Tuning a nanobody against a SnoaL-like protein

The target was a SnoaL-like protein from Nonomuraea: MTTRDLFDRQLAAIAGQDLEALLAQYHDDATVVRFDRVARGPAEIRELFTAYLSAKPQVDEIVSLQVTDDVIFYNAVMTIGGNRVTTYGTLVVRDGRVWRQTAAALPVT

The starting nanobody, numbered sequentially along its chain, was: QVQLVEYGGGSVQAGGYLRLSCVASGSTFNIYQMGWYRQAPGKERELVASIISDGSTKYADSVKGRFTISRDNAKNTVYLQMNSLKPEDTAVYYCAAVKLFNLFDFYWGQGTQVTVSS

Computed backbone of the complex, before any changes:
């Protein structure tokens, strides 16, 4: 499984509203960081993505995607909770799973 | 970390009205977009109405002209006035909050049931 394959699996899990598929991609020692939440480890990451998927996120367009052997940096337009947003995120991969992630979502200008 | 509690759900006959309220605690209310979402049995959760701190509102087409969202920043409360209710409005109604500068992190209330009988 390549780092690019992991990104594609992220997109598929979001599209399918598949919480368990999404969580399976995270390292046991993973940290997800957003502007006002930090989720450390499986229980907190489950809470974060449960709330996220309740907002019915839809990926409308991948604007930019850069992938190295262990880092993904993306810009995407999404609809989240009825809001059209521009998103940016970084995923750092370790042992085939997301180890560190940052993400931000702002209104489309 | 904001906590949301909904009030005002219940059962009414078609053509009736209800007013929902949602009280927020634990964080500064002014930085949030507030909204009402609903989920009917077997359907996906959908936006009903949202409002930001400057008073700008957004409505689903199915409720325009019948529902009014408003906010009282001094009371940390958002309201949904629901008029001319139809059986199709039957759903669990959820209050939601999301920061204007971070539209990822939705905070949800537990929901309140609205039932409109014909």
């Amino acid at each position: 499984m390549t780092t690019r394959d992991l990104f594609d699996r992220q997109l598929a899990a979001i599209a399918g509203q598949d919480l368990e598929a999404l969580l399976a991609q995270y390292h046991d020692d993973a940290t997800v960081v957003r502007f006002d939440r930090v989720a450390r480890g499986p229980a907190e990451i489950r809470e974060l993505f449960t709330a996220y998927l309740s907002a019915k996120p839809q990926v409308d367009e991948i604007v930019s995607l850069q992938v190295t052997d262990d880092v993904i940096f993306y810009n995407a337009v999404m609809t989240i909770g009825g809001n059209r947003v521009t998103t940016y995120g970084t995923l750092v991969v370790r042992d085939g799973r997301v180890w560190r992630q940052t993400a931000a979502a702002l209104p489309v200008t | 970390q904001v906590q949301l509690v909904e009030y005002g759900g219940g059962s009414v006959q078609a053509g009736g009205y209800l007013r929902l309220s949602c009280v927020a605690s634990g964080s500064t209310f002014n930085i949030y977009q507030m909204g009402w979402y609903r989920q009917a049995p077997g359907k996906e959760r959908e936006l009903v109405a949202s409002i930001i701190s400057d008073g700008s509102t957004k409505y689903a087409d199915s409720v325009k002209g019948r529902f009014t969202i408003s906010r009282d920043n001094a009371k940390n409360t958002v309201y949904l006035q629901m008029n001319s209710l139809k059986p199709e409005d039957t759903a669990v109604y959820y209050c939601a909050a999301v920061k204007l500068f971070n539209l990822f992190d939705f905070y949800w209330g537990q929901g309140t049931q609205v039932t409109v009988s014909s």

All structures and binding effects here were computed, and none was measured.

The first variant changed the binder's Phe106 to Asp, in the CDR3 loop, where the ring had rested against the target's Ala55, Ile80 and Gly81. What this mutation did, basically, was sharply reduce predicted binding relative to the starting design, which remained the parent. No reliable binding pose emerged, probably because this nonpolar patch offered a charged group nothing in exchange for the water it would shed.

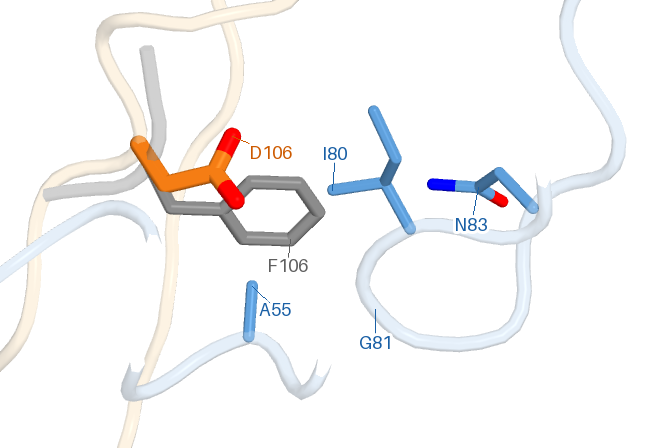
Phe106 to Asp laid onto the parent's pose near target Ala55, Ile80 and Gly81, with the old side chain gray, the new one orange and target residues blue. These views use one predicted model apiece and draw its polar contacts as dashes; the discussion ignores those that don't recur across predictions.

Next came Val98 to Ile, at a CDR3 position that only grazed the target's Asn83. In this variant, the predicted interaction was preserved. Isoleucine also just brushed Asn83, so its extra carbon apparently found little to do, and the parent kept valine.

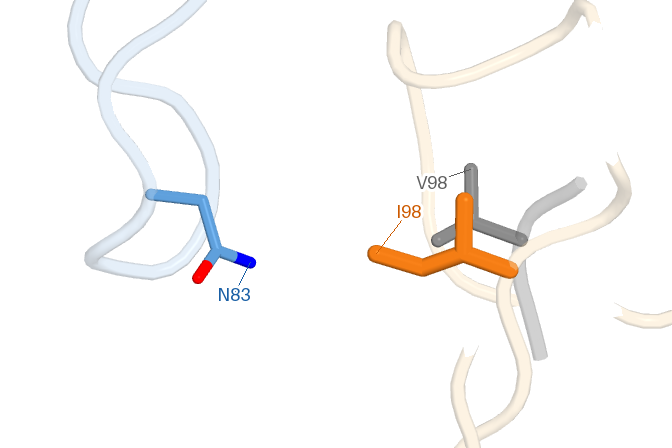
Val98 to Ile beside target Asn83.

Asp105 to Val replaced a CDR3 residue that lay against the target's Arg34 and Arg37 and formed a salt bridge with Arg34. The valine form was predicted to grip the target far less tightly than the parent. It had no dependable pose, plausibly because the arginines had lost a negative partner.

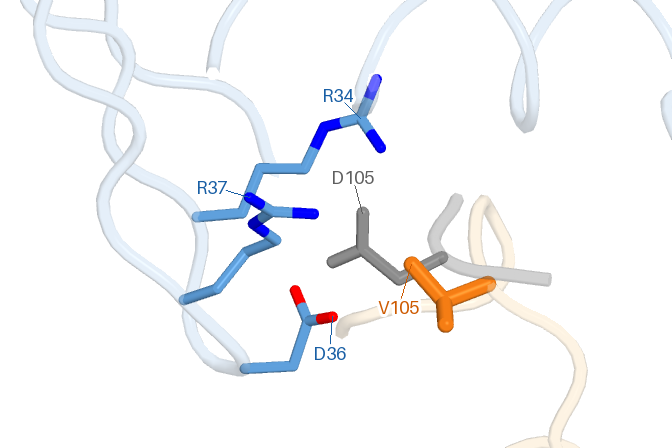
Asp105 to Val near target Arg34, Asp36 and Arg37.

Leu103 to Met altered a CDR3 residue that touched the target's Val85, Ala105, Leu106 and Pro107 and made a backbone hydrogen bond with Ala105. The computed effect on target engagement was an improvement, and this variant became the parent. Methionine kept the backbone bond and traded contact with Leu106 for Asn83. Elsewhere, binder Glu44 met target Lys56 and binder Phe101 met target Asp36, while binder Tyr107 left target Arg37. The flexible, unbranched side chain may have let the nanobody settle more comfortably.

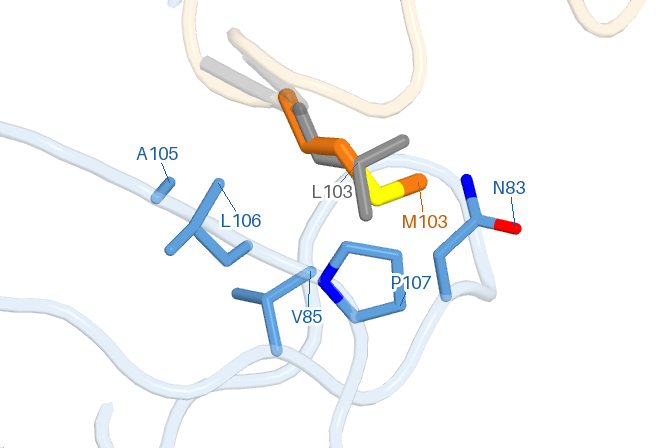
Leu103 to Met among target Asn83, Val85, Ala105, Leu106 and Pro107.

Three CDR3 mutations then came together: Leu100 to His, Phe101 to Leu and Phe106 to Val. The old residues had touched, respectively, the target's Pro107, its Phe35 and Asp36, and its Ala55, Ile80 and Gly81. With these in place, the target was predicted to be engaged far worse than by the parent. His100 only skimmed target Ala105 and Pro107, Leu101 retained just Phe35, and Val106 hardly reached Gly81. The binder's Lys58 also lost its hydrogen bond to target Gly82. Thinner packing was a likely cause, though no one mutation could be blamed.

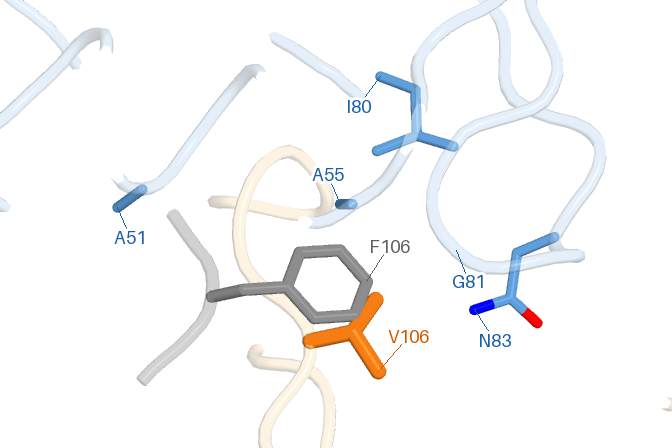
Phe106 to Val near target Ala55, Ile80 and Gly81.

Asn102 to Arg changed a CDR3 residue that hydrogen bonded to the target's Asp36. What it did was greatly reduce predicted binding, leaving no trustworthy pose. Arginine might seem a natural partner for aspartate, but it may have been too long for this spot, or repelled by the target's nearby Arg34.

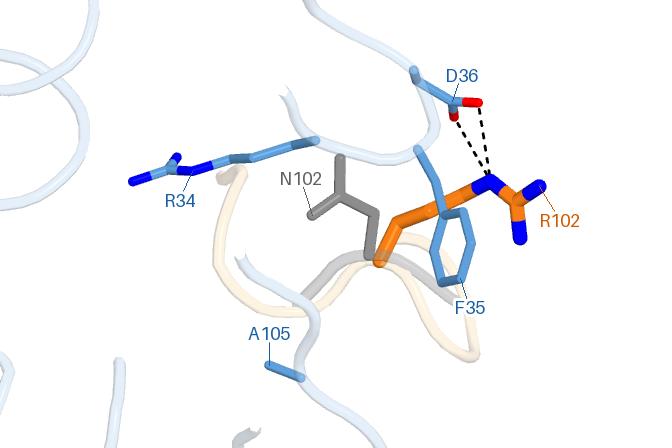
Asn102 to Arg near target Arg34, Phe35, Asp36 and Ala105.

Another variant combined Phe101 to Gly, Met103 to Leu and Phe106 to Leu. The two rings had covered the target's Phe35 and Asp36 and its Ala55 patch, while the methionine lay by target Val85 and Pro107. In this variant, the modelled interaction was severely weakened, and no clear pose formed. Leu103 had been workable in the starting design, so suspicion fell more on the missing rings and on glycine loosening the loop.

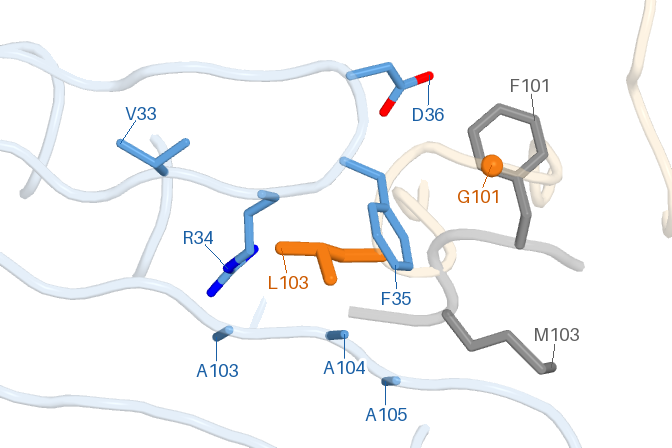
Met103 to Leu and Phe101 to Gly laid onto the parent's pose near target Phe35, Asp36 and Ala105.

Phe101 to Tyr added a hydroxyl to the binder ring that sat against the target's Phe35 and Asp36. The tyrosine form was expected to grip about as tightly as the parent, which kept phenylalanine. Tyrosine stayed on Phe35 and hydrogen bonded to Asp36, but that bond may have done little more than replace bonds to water.

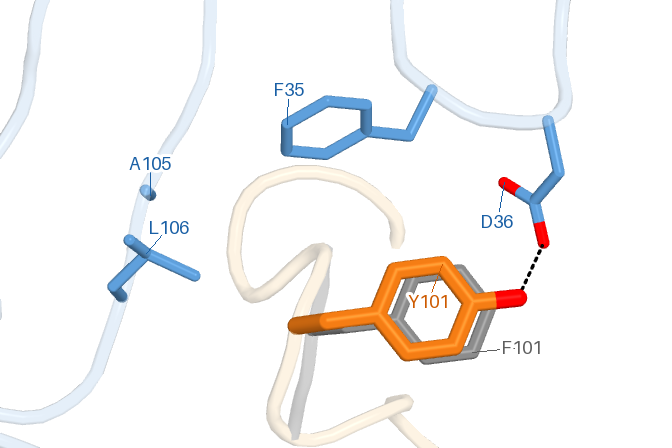
Phe101 to Tyr beside target Phe35 and Asp36.

Met103 to Ile revisited the binder residue that touched the target's Asn83, Val85, Ala105 and Pro107. The effect on predicted engagement was a steep drop, with no convincing pose. Unlike leucine and methionine, isoleucine branches right next to the backbone, which could have crowded this residue's backbone hydrogen bond to target Ala105.

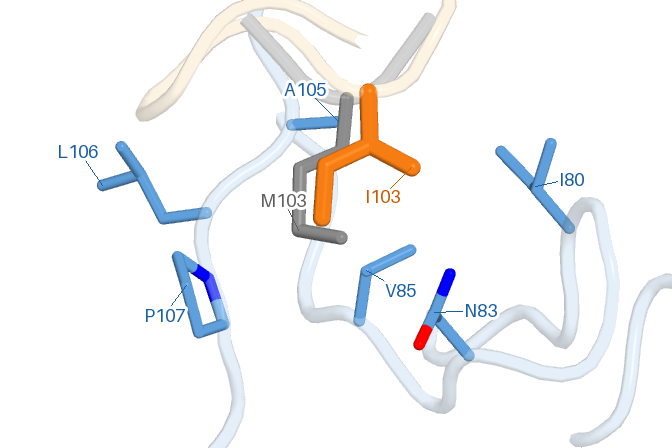
Met103 to Ile among target Asn83, Val85, Ala105 and Pro107.

Phe104 to Asp replaced a CDR3 ring surrounded by the target's Arg34, Tyr52, Ile80, Thr87, Ala103, Ala104 and Ala105. With aspartate in place, the target was predicted to be engaged better, and the variant became the parent. Asp104 touched only Arg34 and Ala105, but formed both a salt bridge and a hydrogen bond involving the backbone with Arg34. Binder Phe101 gained a backbone bond to target Ala105 and contact with target Leu106, and binder Tyr32 reached target Pro107. Binder Phe101 and Asn102 gave up a contact and a hydrogen bond, respectively, with target Asp36. Charge pairing and a resettled loop apparently outweighed the lost packing.

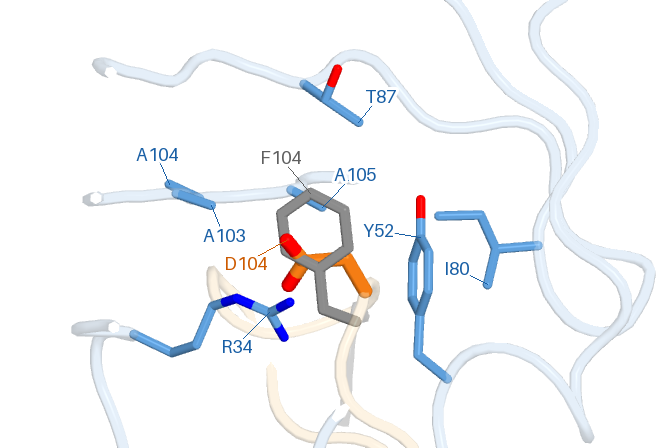
Phe104 to Asp near target Arg34, Tyr52, Ile80 and Ala105.

Met103 to Trp put a double ring where the binder's methionine touched the target's Asn83, Val85 and Ala105 through Pro107. What this did, basically, was cut predicted binding drastically. The model found no reliable pose, and tryptophan was probably too bulky for a space that had accepted leucine and methionine.

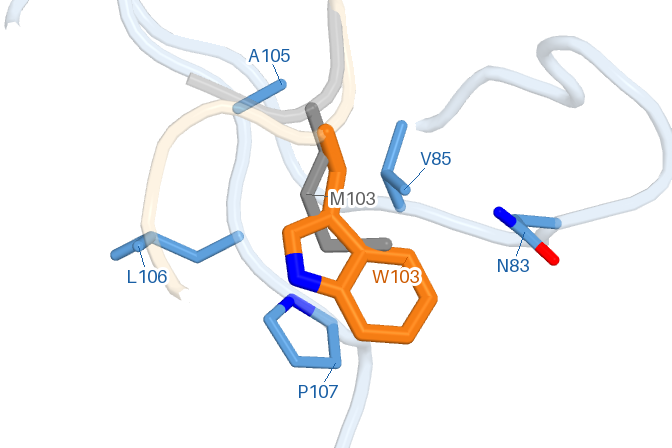
Met103 to Trp among target Asn83, Val85, Ala105, Leu106 and Pro107.

Ser27 to Thr and Tyr32 to Arg, both in CDR1, were combined with Phe101 to Pro. The serine had grazed the target's Asp36, the tyrosine had leaned on its Pro107, and the phenylalanine had touched its Phe35 and Leu106 while bonding to its Ala105 backbone. In this variant, the predicted interaction was greatly weakened, with no credible pose. Proline stiffens the backbone and lacks an amide hydrogen, so it may have disrupted the pairing with Ala105, though the CDR1 mutations could also have contributed.

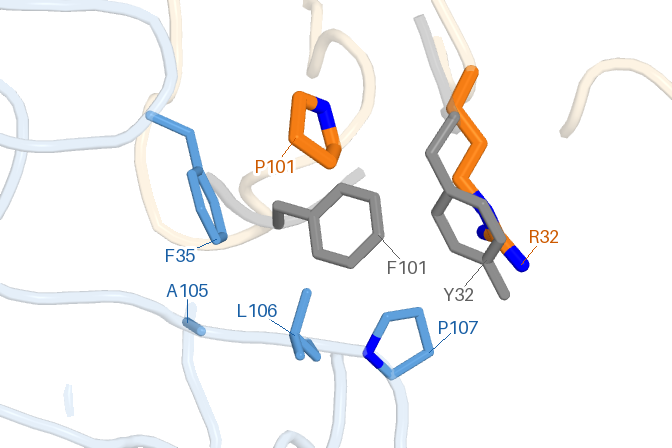
Phe101 to Pro and Tyr32 to Arg near target Phe35, Ala105, Leu106 and Pro107.

Asn102 to Gln, Asp105 to Val and Phe106 to Leu came next. In this parent, the asparagine touched the target's Asp36 and bonded to the backbones of its Phe35 and Ala105, the aspartate paired with its Arg37, and the ring covered its Ala55 patch. This form was predicted to grip far less tightly and lacked a dependable pose. Val105 alone had been very damaging in an earlier parent and may have been enough again.

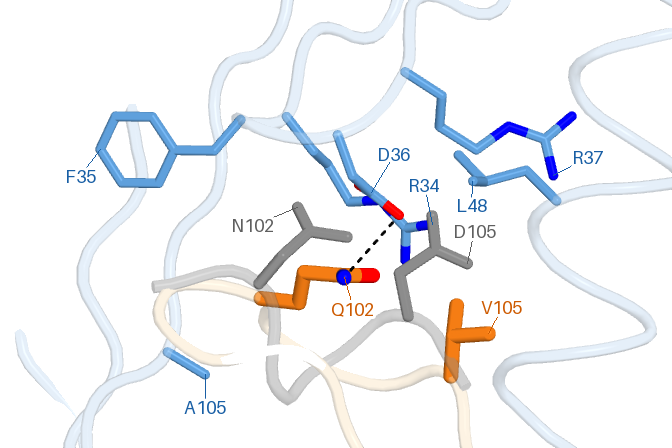
Asn102 to Gln and Asp105 to Val near target Arg34, Phe35, Asp36 and Arg37.

Phe101 to Tyr returned alongside Phe106 to Asn and Tyr107 to Trp. The binder's Phe101 had touched target Phe35 and Leu106, its Phe106 had covered the nonpolar patch, and its Tyr107 had hydrogen bonded to target Asp36 and rested on target Arg37. Computed engagement fell far below the parent's, and no clear pose emerged. Since Tyr101 had been neutral earlier, the polar residue at 106 and the lost hydroxyl at 107 were likelier causes.

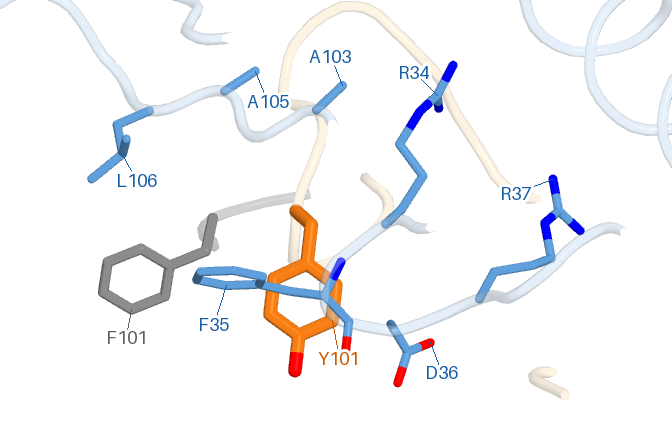
Phe101 to Tyr laid onto the parent's pose near target Phe35, Asp36, Ala105 and Leu106.

Phe29 to Ser, in CDR1, was joined by Phe101 to Leu and Asn102 to Ser. The binder's Phe29 had barely reached target Asp36, while its Phe101 and Asn102 ran along target Phe35 and both bonded to the target's Ala105 backbone. With these three in place, the target was predicted to be engaged better, making this the new parent. Ser29 made no lasting contact, Leu101 kept all the ring's contacts, and Ser102 kept the Ala105 bond while moving its other hydrogen bond from the backbone of target Phe35 to that of Asp36. Smaller side chains may have eased the fit, but the contacts did not clearly explain the gain or single out a mutation.

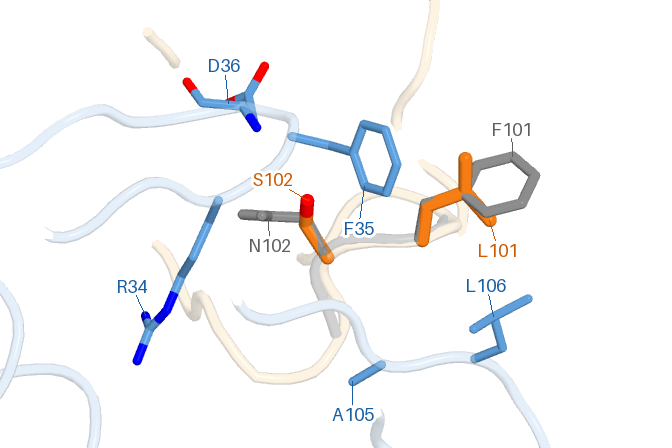
Phe101 to Leu and Asn102 to Ser near target Phe35, Asp36, Ala105 and Leu106.

Phe106 to Leu was then tried alone, at the binder position covering the target's Ala55, Ile80 and Gly81. What it did was sharply reduce predicted binding, with no trustworthy pose. Being hydrophobic was evidently not enough, and the patch seemed to need a broad, flat ring. This mutation might also have accounted for the two earlier combinations that contained it.

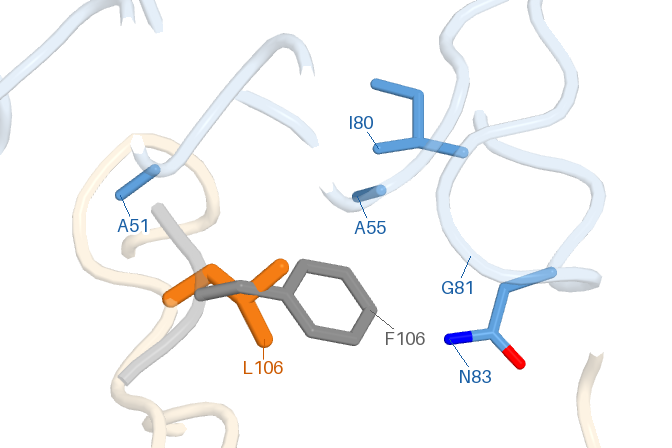
Phe106 to Leu laid onto the parent's pose near target Ala55, Ile80 and Gly81.

Phe106 to Glu placed an acid, longer than aspartate, over those same target residues. In this variant, the modelled interaction was much weaker, again without a reliable pose. The extra reach presumably could not make up for losing the ring and putting a charge on a nonpolar surface.

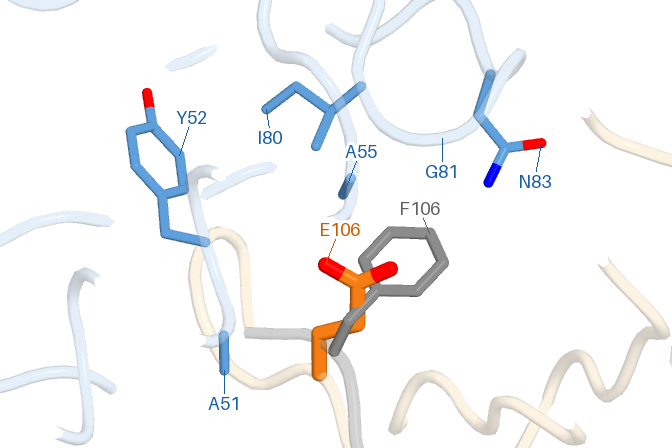
Phe106 to Glu laid onto the parent's pose near target Tyr52, Ala55, Ile80 and Gly81.

Tyr32 to Asn, Lys99 to Leu and Phe106 to Ala changed binder residues that had, respectively, touched target Pro107, formed a salt bridge with target Asp36 and covered the Ala55 patch. This form was expected to grip far less tightly, and no convincing pose formed. Given the other results at 106, alanine alone may have sufficed, so the value of Tyr32 and Lys99 remained unclear.

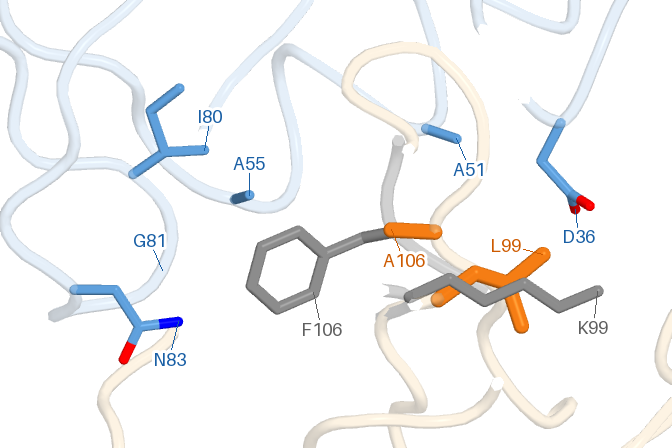
Phe106 to Ala and Lys99 to Leu laid onto the parent's pose near target Asp36, Ala55, Ile80 and Gly81.

Leu101 to Trp was combined with Asp104 to Gln and Asp105 to Tyr. The leucine had touched the target's Phe35 and Leu106, both aspartates had formed salt bridges with its Arg34, and Asp105 had also paired with its Arg37. The effect on predicted engagement was a large loss. Trp101 kept leucine's contacts, but Gln104 merely lay against target Arg34 and Tyr52, and Tyr105 only brushed target Asp36 and Ala51. Binder framework contacts with target Gly81 and Lys56 were lost too. The missing salt bridges were the likeliest explanation.

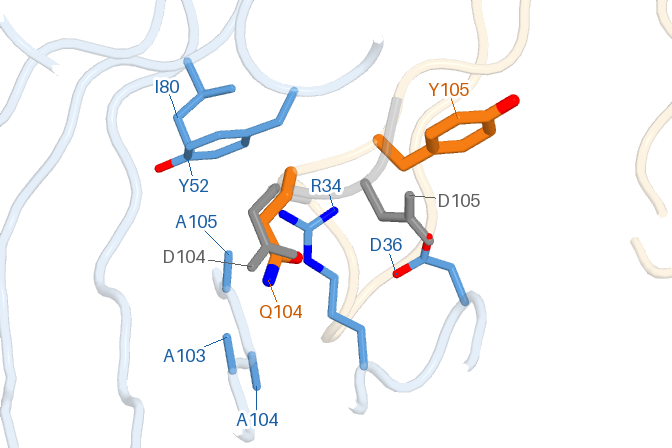
Asp104 to Gln and Asp105 to Tyr near target Arg34, Asp36 and Tyr52.

The best design overall carried Phe29 to Ser, Phe101 to Leu, Asn102 to Ser, Leu103 to Met and Phe104 to Asp. It was predicted to bind far better than the starting nanobody, with a confidently modelled interface.

Its sequence was: QVQLVEYGGGSVQAGGYLRLSCVASGSTSNIYQMGWYRQAPGKERELVASIISDGSTKYADSVKGRFTISRDNAKNTVYLQMNSLKPEDTAVYYCAAVKLLSMDDFYWGQGTQVTVSS

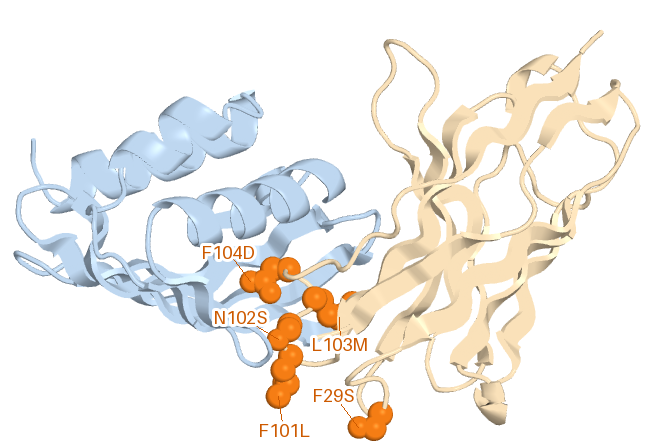
The final complex, with the target pale blue, the binder pale orange and side chains that differ from the start shown as orange spheres.

For this target, the predictions favored a binder whose CDR3 supplied phenylalanine at 106 to cover the target's Ala55, Ile80 and Gly81, and aspartates at 104 and 105 to meet its Arg34 and Arg37. Binder positions 101 to 103 paired with the backbone of target Ala105. They fared best with a hydrophobic leucine at 101, a small polar serine at 102 and a flexible methionine at 103, although the first two were adopted only as part of a group. Around this core, binder Lys99 and Tyr107 met target Asp36, and binder Gln33, Tyr37, Glu44, Lys58 and Trp108 added contacts whose individual worth went untested.

The predictions argued against smaller or charged replacements at binder position 106, losing the acid at 105, arginine at 102, and side chains at 103 that were very bulky or branched next to the backbone. Glycine and proline at 101 were also suspect, though they appeared only in combinations.